# Reshaping a nanobody against a Kunitz domain protein

The target is a BPTI/Kunitz inhibitor domain-containing protein from Spiruromorpha, a group of nematodes.

Target sequence: MKDRGYRCENNRTEPSVAFYFDNETELCLPFLYEGCGGNENRFSNIETCRINCIPQDYGWCAMKGKAYEDNESSTVICSGPGSDPCPEKYVCRHLAFFGICCPEKTEEMFAKNFYPSCTKGNLVKLDGNGFSIALLGKSCNDKFCPENSECFQQEVFAYCCQ

Starting nanobody: EVQLVESGGGLVQAGDSLRLSCTASGRTNFKYNAAWFRQAPGKEREFVSVIHRLIGKTDYADSVRGRFSISADSAKNTVYLQMNSLKPEDTAVYYCAVPNSIDYFRYRSESAYDHWGQGTQVTVSS

Folding the sequences together gives this model.
Amino acid sequence: MKDRGYRCENNRTEPSVAFYFDNETELCLPFLYEGCGGNENRFSNIETCRINCIPQDYGWCAMKGKAYEDNESSTVICSGPGSDPCPEKYVCRHLAFFGICCPEKTEEMFAKNFYPSCTKGNLVKLDGNGFSIALLGKSCNDKFCPENSECFQQEVFAYCCQ
Amino acid sequence: EVQLVESGGGLVQAGDSLRLSCTASGRTNFKYNAAWFRQAPGKEREFVSVIHRLIGKTDYADSVRGRFSISADSAKNTVYLQMNSLKPEDTAVYYCAVPNSIDYFRYRSESAYDHWGQGTQVTVSS
Repeated sequence: MKDRGYRCENNRTEPSVAFYFDNETELCLPFLYEGCGGNENRFSNIETCRINCIPQDYGWCAMKGKAYEDNESSTVICSGPGSDPCPEKYVCRHLAFFGICCPEKTEEMFAKNFYPSCTKGNLVKLDGNGFSIALLGKSCNDKFCPENSECFQQEVFAYCCQ
Repeated sequence: EVQLVESGGGLVQAGDSLRLSCTASGRTNFKYNAAWFRQAPGKEREFVSVIHRLIGKTDYADSVRGRFSISADSAKNTVYLQMNSLKPEDTAVYYCAVPNSIDYFRYRSESAYDHWGQGTQVTVSS
């Protein structure tokens, strides 16, 4: 759970964008931290959040979709060479060391929200070591978009256009 | 077993167009992503283009954006790379690649792809 805290009574600490681990999407997402208070689920940058939270995320489908299990209730692994063992309506989602079969419909919704497009202006991106992806937040109410950009709400994520 | 066969390479003049094809045999249907990479002599293999089959979206390296176009034909189990306005710096061996799984972050990395074709040579003269 994120906790935006509250405005400090003095002017020493200004509000700033921080990152938290969102249990629903299983991603590190930005929010405006007010400067005082809050909880332990707050990180100064996305890389720190991912380092602290990523090992706990291994083994999940998008949006907590239920991974396909065989007739003995064992999770089917799909990351090896050879043919795709996932049944119809499932796709193989890559995890750190192996893949699991995730519901196609949920993965499709996640993917569409993960790759938004701006009607006007340019998509605000978040660059890091080896990646360049959209700056995605949980909600426009989290006030994570930069100044002079506009926030747009999707079903799963919000994004910024400037 | 998945086998990918590229075709359509050749020698052309700067400004010309070529269309590369990648046909899969075996059990692949290009269910996830299909990508093109290229390797010029003395250089590392680099990302060119990808089509995300699940959502129908494409992406391109900056060096080819606006000139190259990736598409797919599920009925023929084939992915295409239309290369327009070719330049000498596009000279390379072009490889088709597919993964066994979805990776939302690393689709530009070679390590995201499990099956590779043998490559087709594209040479662009001045």

The site included the target's V91–H94 strand, a helical stretch from E104 to F114, and nearby D84, Y115 and F131. Numbering runs sequentially along each chain, without an antibody scheme. All structures and binding outcomes here were computed, and none was measured.

## The loops across the strand and helix

With R106G/S109L applied to CDR3 in the first trial, predicted binding was reduced. Neither original residue had a consistent contact, and L109 gained one with target F131. Glycine may have loosened the loop, but the pair could not be separated.

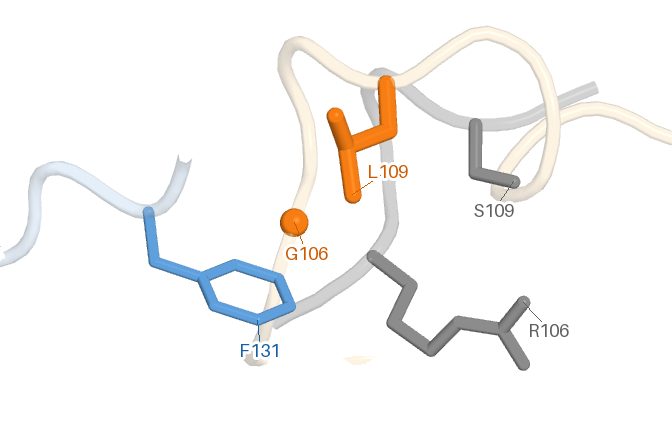
R106G/S109L near target F131, with old side chains gray, new ones orange and target residues blue. These views use one predicted model apiece and draw its polar contacts as dashes; the text counts only contacts that most of the models share.

The predicted outcome for I55W in CDR2, compared with the working design, was a loss. Tryptophan met the same target residues as isoleucine, A111, K112 and Y115, so its extra bulk found no new partner.

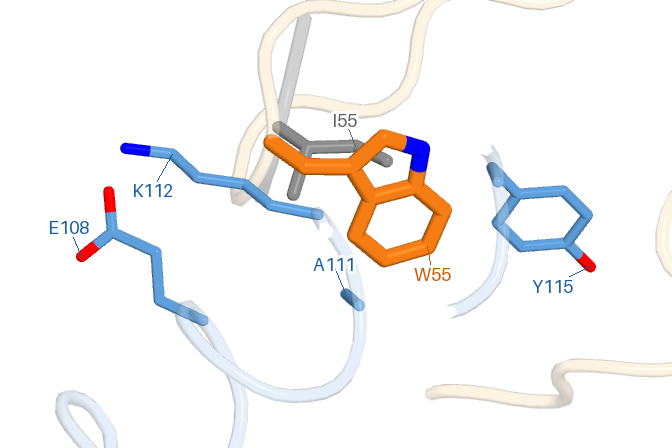
I55W beside target E108, A111, K112 and Y115.

The binder bearing Y32S/I102R was predicted to fall far short of the working design, and could not be placed reliably. Y32 in CDR1 had rested against target V91 and C92 and hydrogen-bonded to D84 and the C92 backbone. I102 in CDR3 had covered V91 while pairing its backbone with C92 and H94. Removing the ring and putting a charge by V91 probably undermined this hold on the strand.

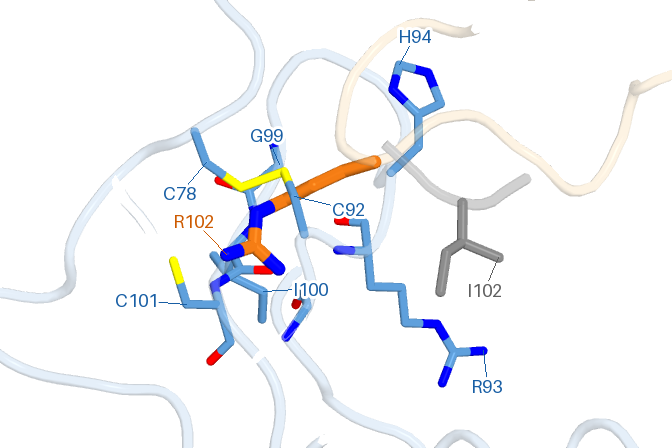
I102R, overlaid on the earlier design's pose, by target V91, C92, R93 and H94.

With D103Q/Y104R in CDR3, expected binding dropped sharply, again without a trustworthy pose. D103 had touched target H94. Y104 had nestled among target R93, F110, A111, F114 and Y115, hydrogen-bonding to E107 and Y115. Arginine seems a poor replacement in that largely hydrophobic pocket, though D103Q may share responsibility.

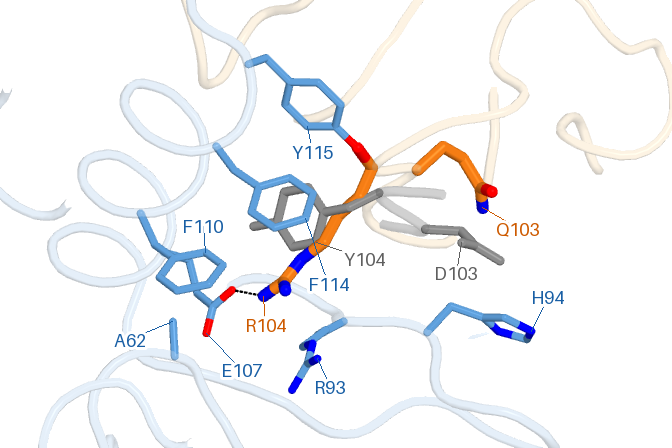
D103Q/Y104R among target R93, H94, E107, F110, F114 and Y115.

## CDR1 and the target's acidic residues

For N33D/S109L, the computed outcome was a gain, and this became the working design. Position 33 had no lasting contact before or after, while L109 now lay against target G130. Since S109L had also appeared in a losing pair, the accompanying substitution evidently mattered, and neither could take sole credit here.

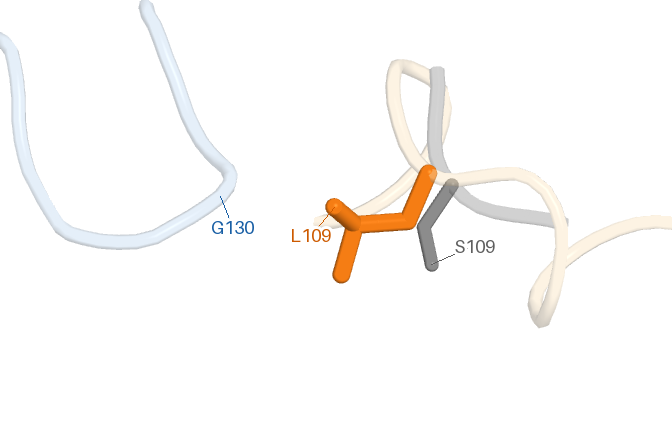
S109L next to target G130.

The binder bearing F30N outperformed the working design in the predictions and replaced it. Neither side chain held the target, but the neighbors shifted. Binder N29 gained a hydrogen bond to target D84, and binder K31 left D84 and the Y90 backbone for a salt bridge with target E104. The benefit probably came through this rearrangement of CDR1.

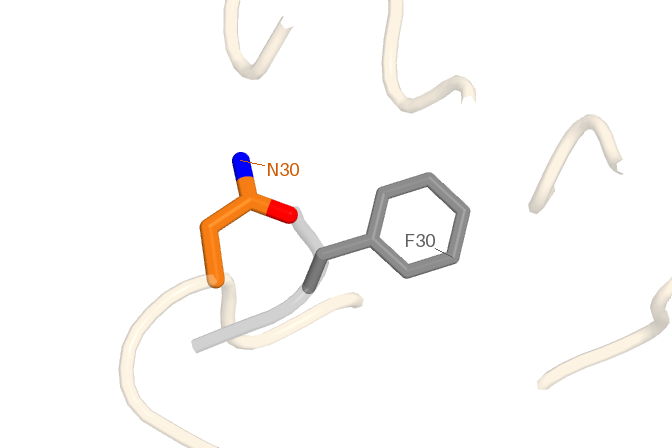
F30N, with no target residue close enough to be drawn.

With Y32S applied alone, modelled binding weakened. Serine lost the tyrosine's contacts with target D84, V91 and C92, and a new touch between binder S101 and target R93 did not compensate. It was presumably too short to span the gap.

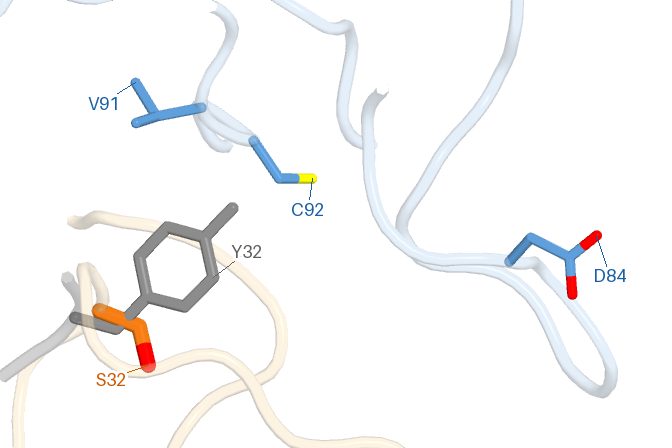
Y32S facing target D84, V91 and C92.

## CDR3 at the rim of the site

The predicted result for R106I was a large loss. Arginine had only grazed target L95 and A96, and isoleucine made no consistent contact, yet the pose shifted and binder D103 lost target H94. Isoleucine, which branches close to the backbone, may have distorted the loop.

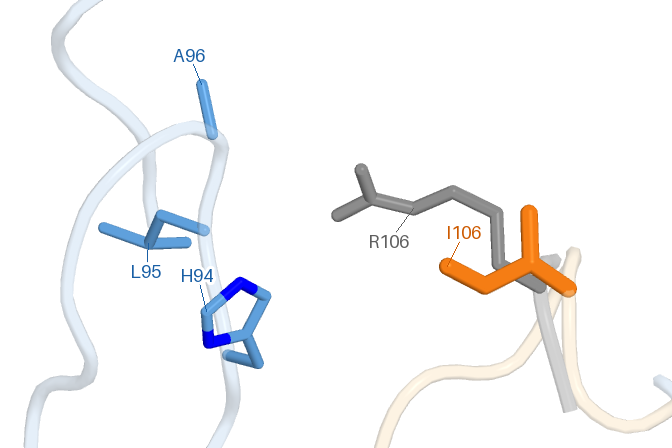
R106I near target H94, L95 and A96.

The binder bearing Y107M/D114G was predicted to do far worse than the working design, and its placement was uncertain. Y107 had leaned on target Y115, while D114 had just brushed target G80 and P81. Either the missing ring or a more flexible CDR3 base could have been responsible.

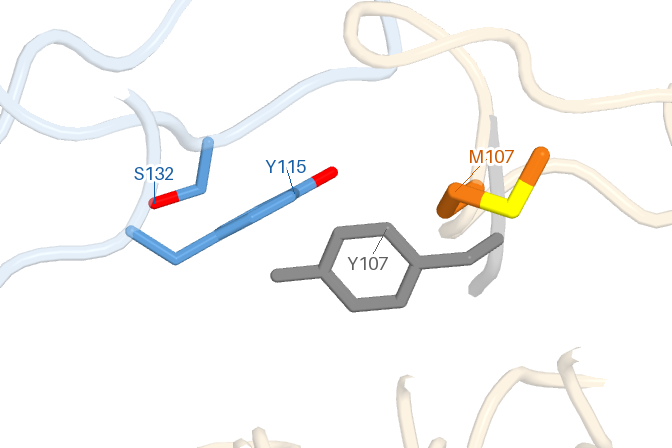
Y107M beside target Y115 and S132.

With P99A/R108Q applied, predicted binding improved, and both substitutions were carried forward. R108 had sat near target K125, positive against positive, whereas neutral Q108 lightly touched target S132. Relieving that repulsion is a plausible explanation, although P99A, itself out of contact, may have helped by reshaping the loop. Binder N100 lost its hydrogen bond to the target's G80 backbone.

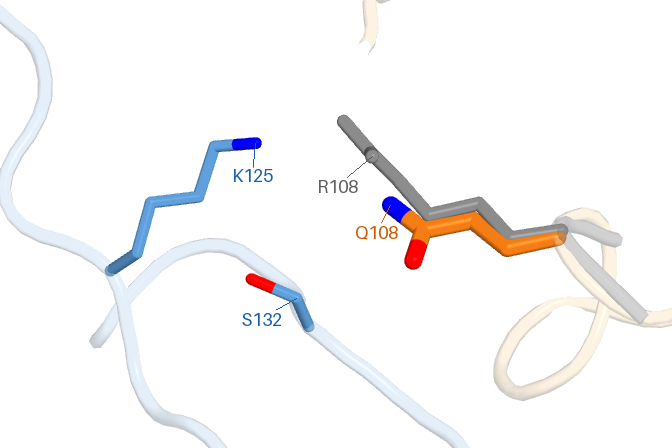
R108Q near target K125 and S132.

## CDR2 and the surface around target Y115

The computed outcome for L54Y/I55L was a large loss. L54 had lain along target E107 and E108, but tyrosine met A111 instead. L55 kept target A111, K112 and Y115 while losing E108. Binder K31 switched from target E104 back to D84, and binder R106 picked up target L95 and F131. The bulkier ring may have unseated CDR2 from the helix.

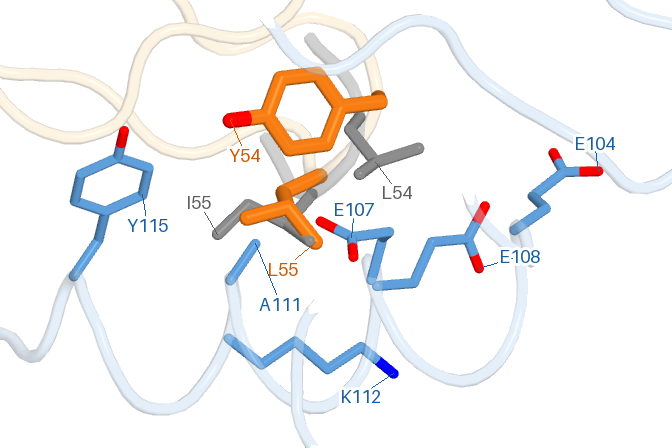
L54Y/I55L along target E104, E107, E108, A111, K112 and Y115.

The binder bearing Y107T in CDR3 was predicted to perform like the working design, which kept its tyrosine. Threonine only skimmed target Y115, so the ring appeared dispensable. That hinted that the earlier Y107M/D114G loss came from D114G or from methionine specifically.

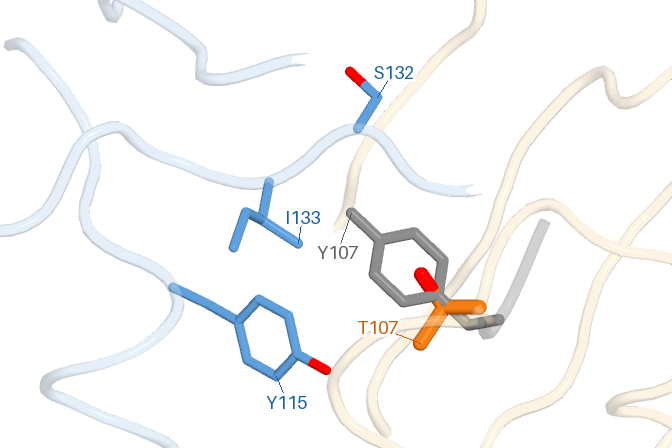
Y107T near target Y115, S132 and I133.

With L54I applied, expected binding was maintained, and leucine stayed. Isoleucine has the same size and lay against the same target residues, E107 and E108, probably along the nonpolar stems of their side chains.

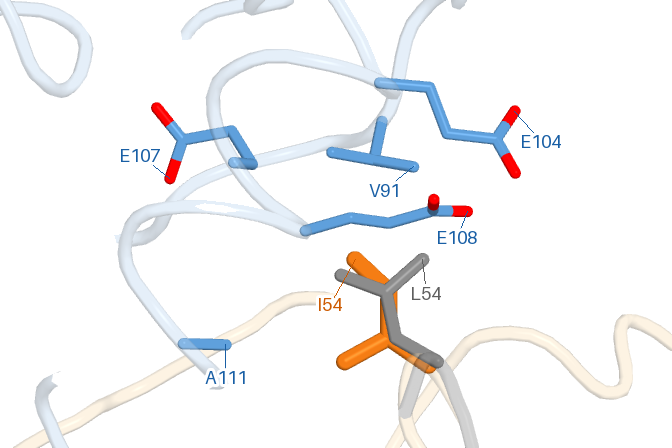
L54I beside target E104, E107, E108 and A111.

For L54V/K57M, the modelled outcome was a large loss. The shorter valine kept target E108 but lost E107. Methionine still touched target Y115 but could not supply lysine's hydrogen bond to its backbone. Binder K31 also lost its salt bridge to target E104. Any of these could have contributed.

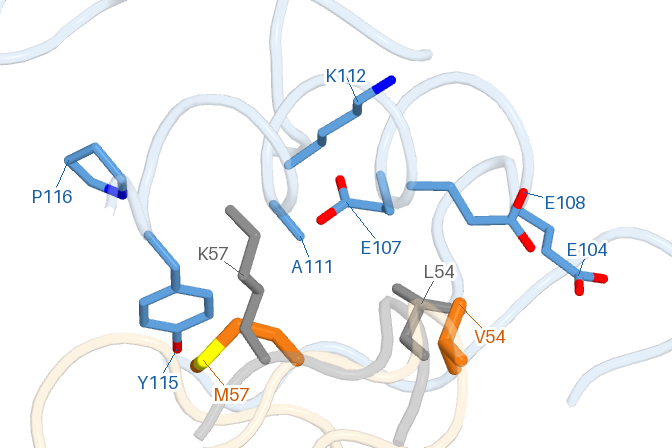
L54V/K57M near target E107, E108, Y115 and P116.

## CDR3 beside target G130 and the strand

The binder bearing R106L/L109W roughly matched the working design in predicted binding and was not adopted. R106, by now near the similarly charged target R50, gave way to a leucine that brushed target G130 and F131. W109 sat more fully against G130 than leucine had and hydrogen-bonded to its backbone. Arginine was thus apparently not essential at 106, though a gain from one substitution could have masked a loss from the other.

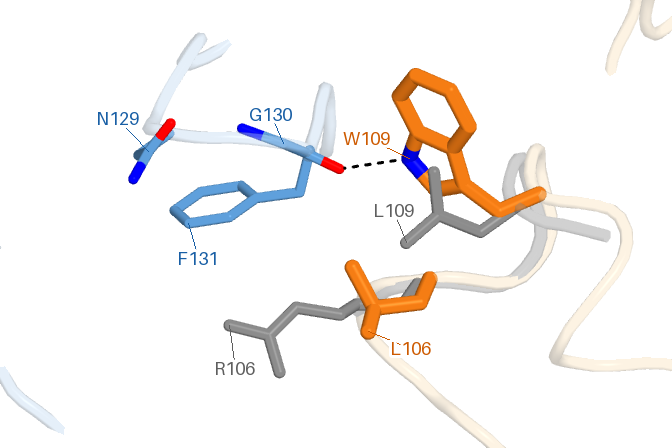
R106L/L109W by target N129, G130 and F131.

With S101G applied, computed binding was about unchanged, and serine was retained. Its contacts with target C92 and H94 faded with glycine, suggesting that the side chain contributed little.

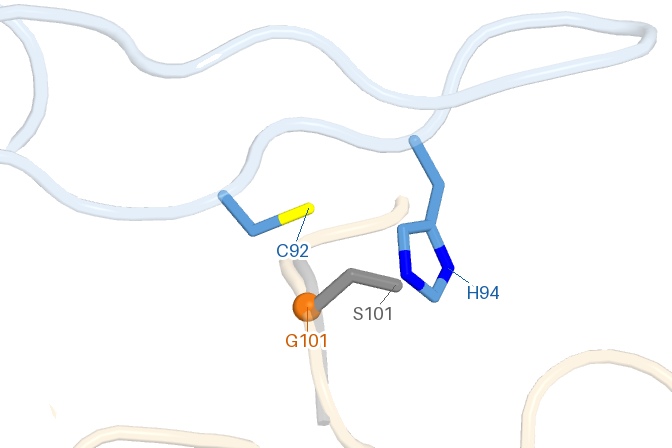
S101G next to target C92 and H94.

## What this target wants from a binder

The best design carried F30N/N33D/P99A/R108Q/S109L. It was predicted to bind far better than the starting nanobody, with a confidently modelled interface.

Final sequence: EVQLVESGGGLVQAGDSLRLSCTASGRTNNKYDAAWFRQAPGKEREFVSVIHRLIGKTDYADSVRGRFSISADSAKNTVYLQMNSLKPEDTAVYYCAVANSIDYFRYQLESAYDHWGQGTQVTVSS

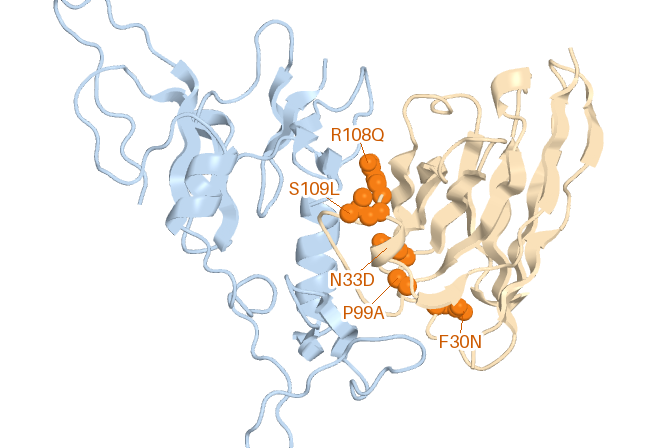
The final complex, with the target pale blue, the binder pale orange and the changed side chains as orange spheres.

The predictions favor keeping the core and adjusting its surroundings. On the binder, that core comprised tyrosine at 32 and a hydrophobic residue at 102 against the target's V91–H94 strand, plus Y104 and F105 against the hydrophobic patch around target F114. Support for 102 and 104 came from contacts and paired substitutions, and for 105 from contacts alone.

Along the target helix, the models favor leucine or isoleucine at binder position 54, isoleucine at 55, and a lysine at 57 that reaches the target's Y115 backbone. They also favor a CDR1 that pairs N29 with target D84 and K31 with target E104, and a neutral residue at 108 near target K125. Binder positions 101 and 107 tolerated smaller side chains.

The predictions argue against serine at 32, tryptophan at 55 and isoleucine at 106. Less certainly, because they were tried only in pairs, they also discourage arginine at 102 or 104, resizing 54, and glycine at 106 or 114.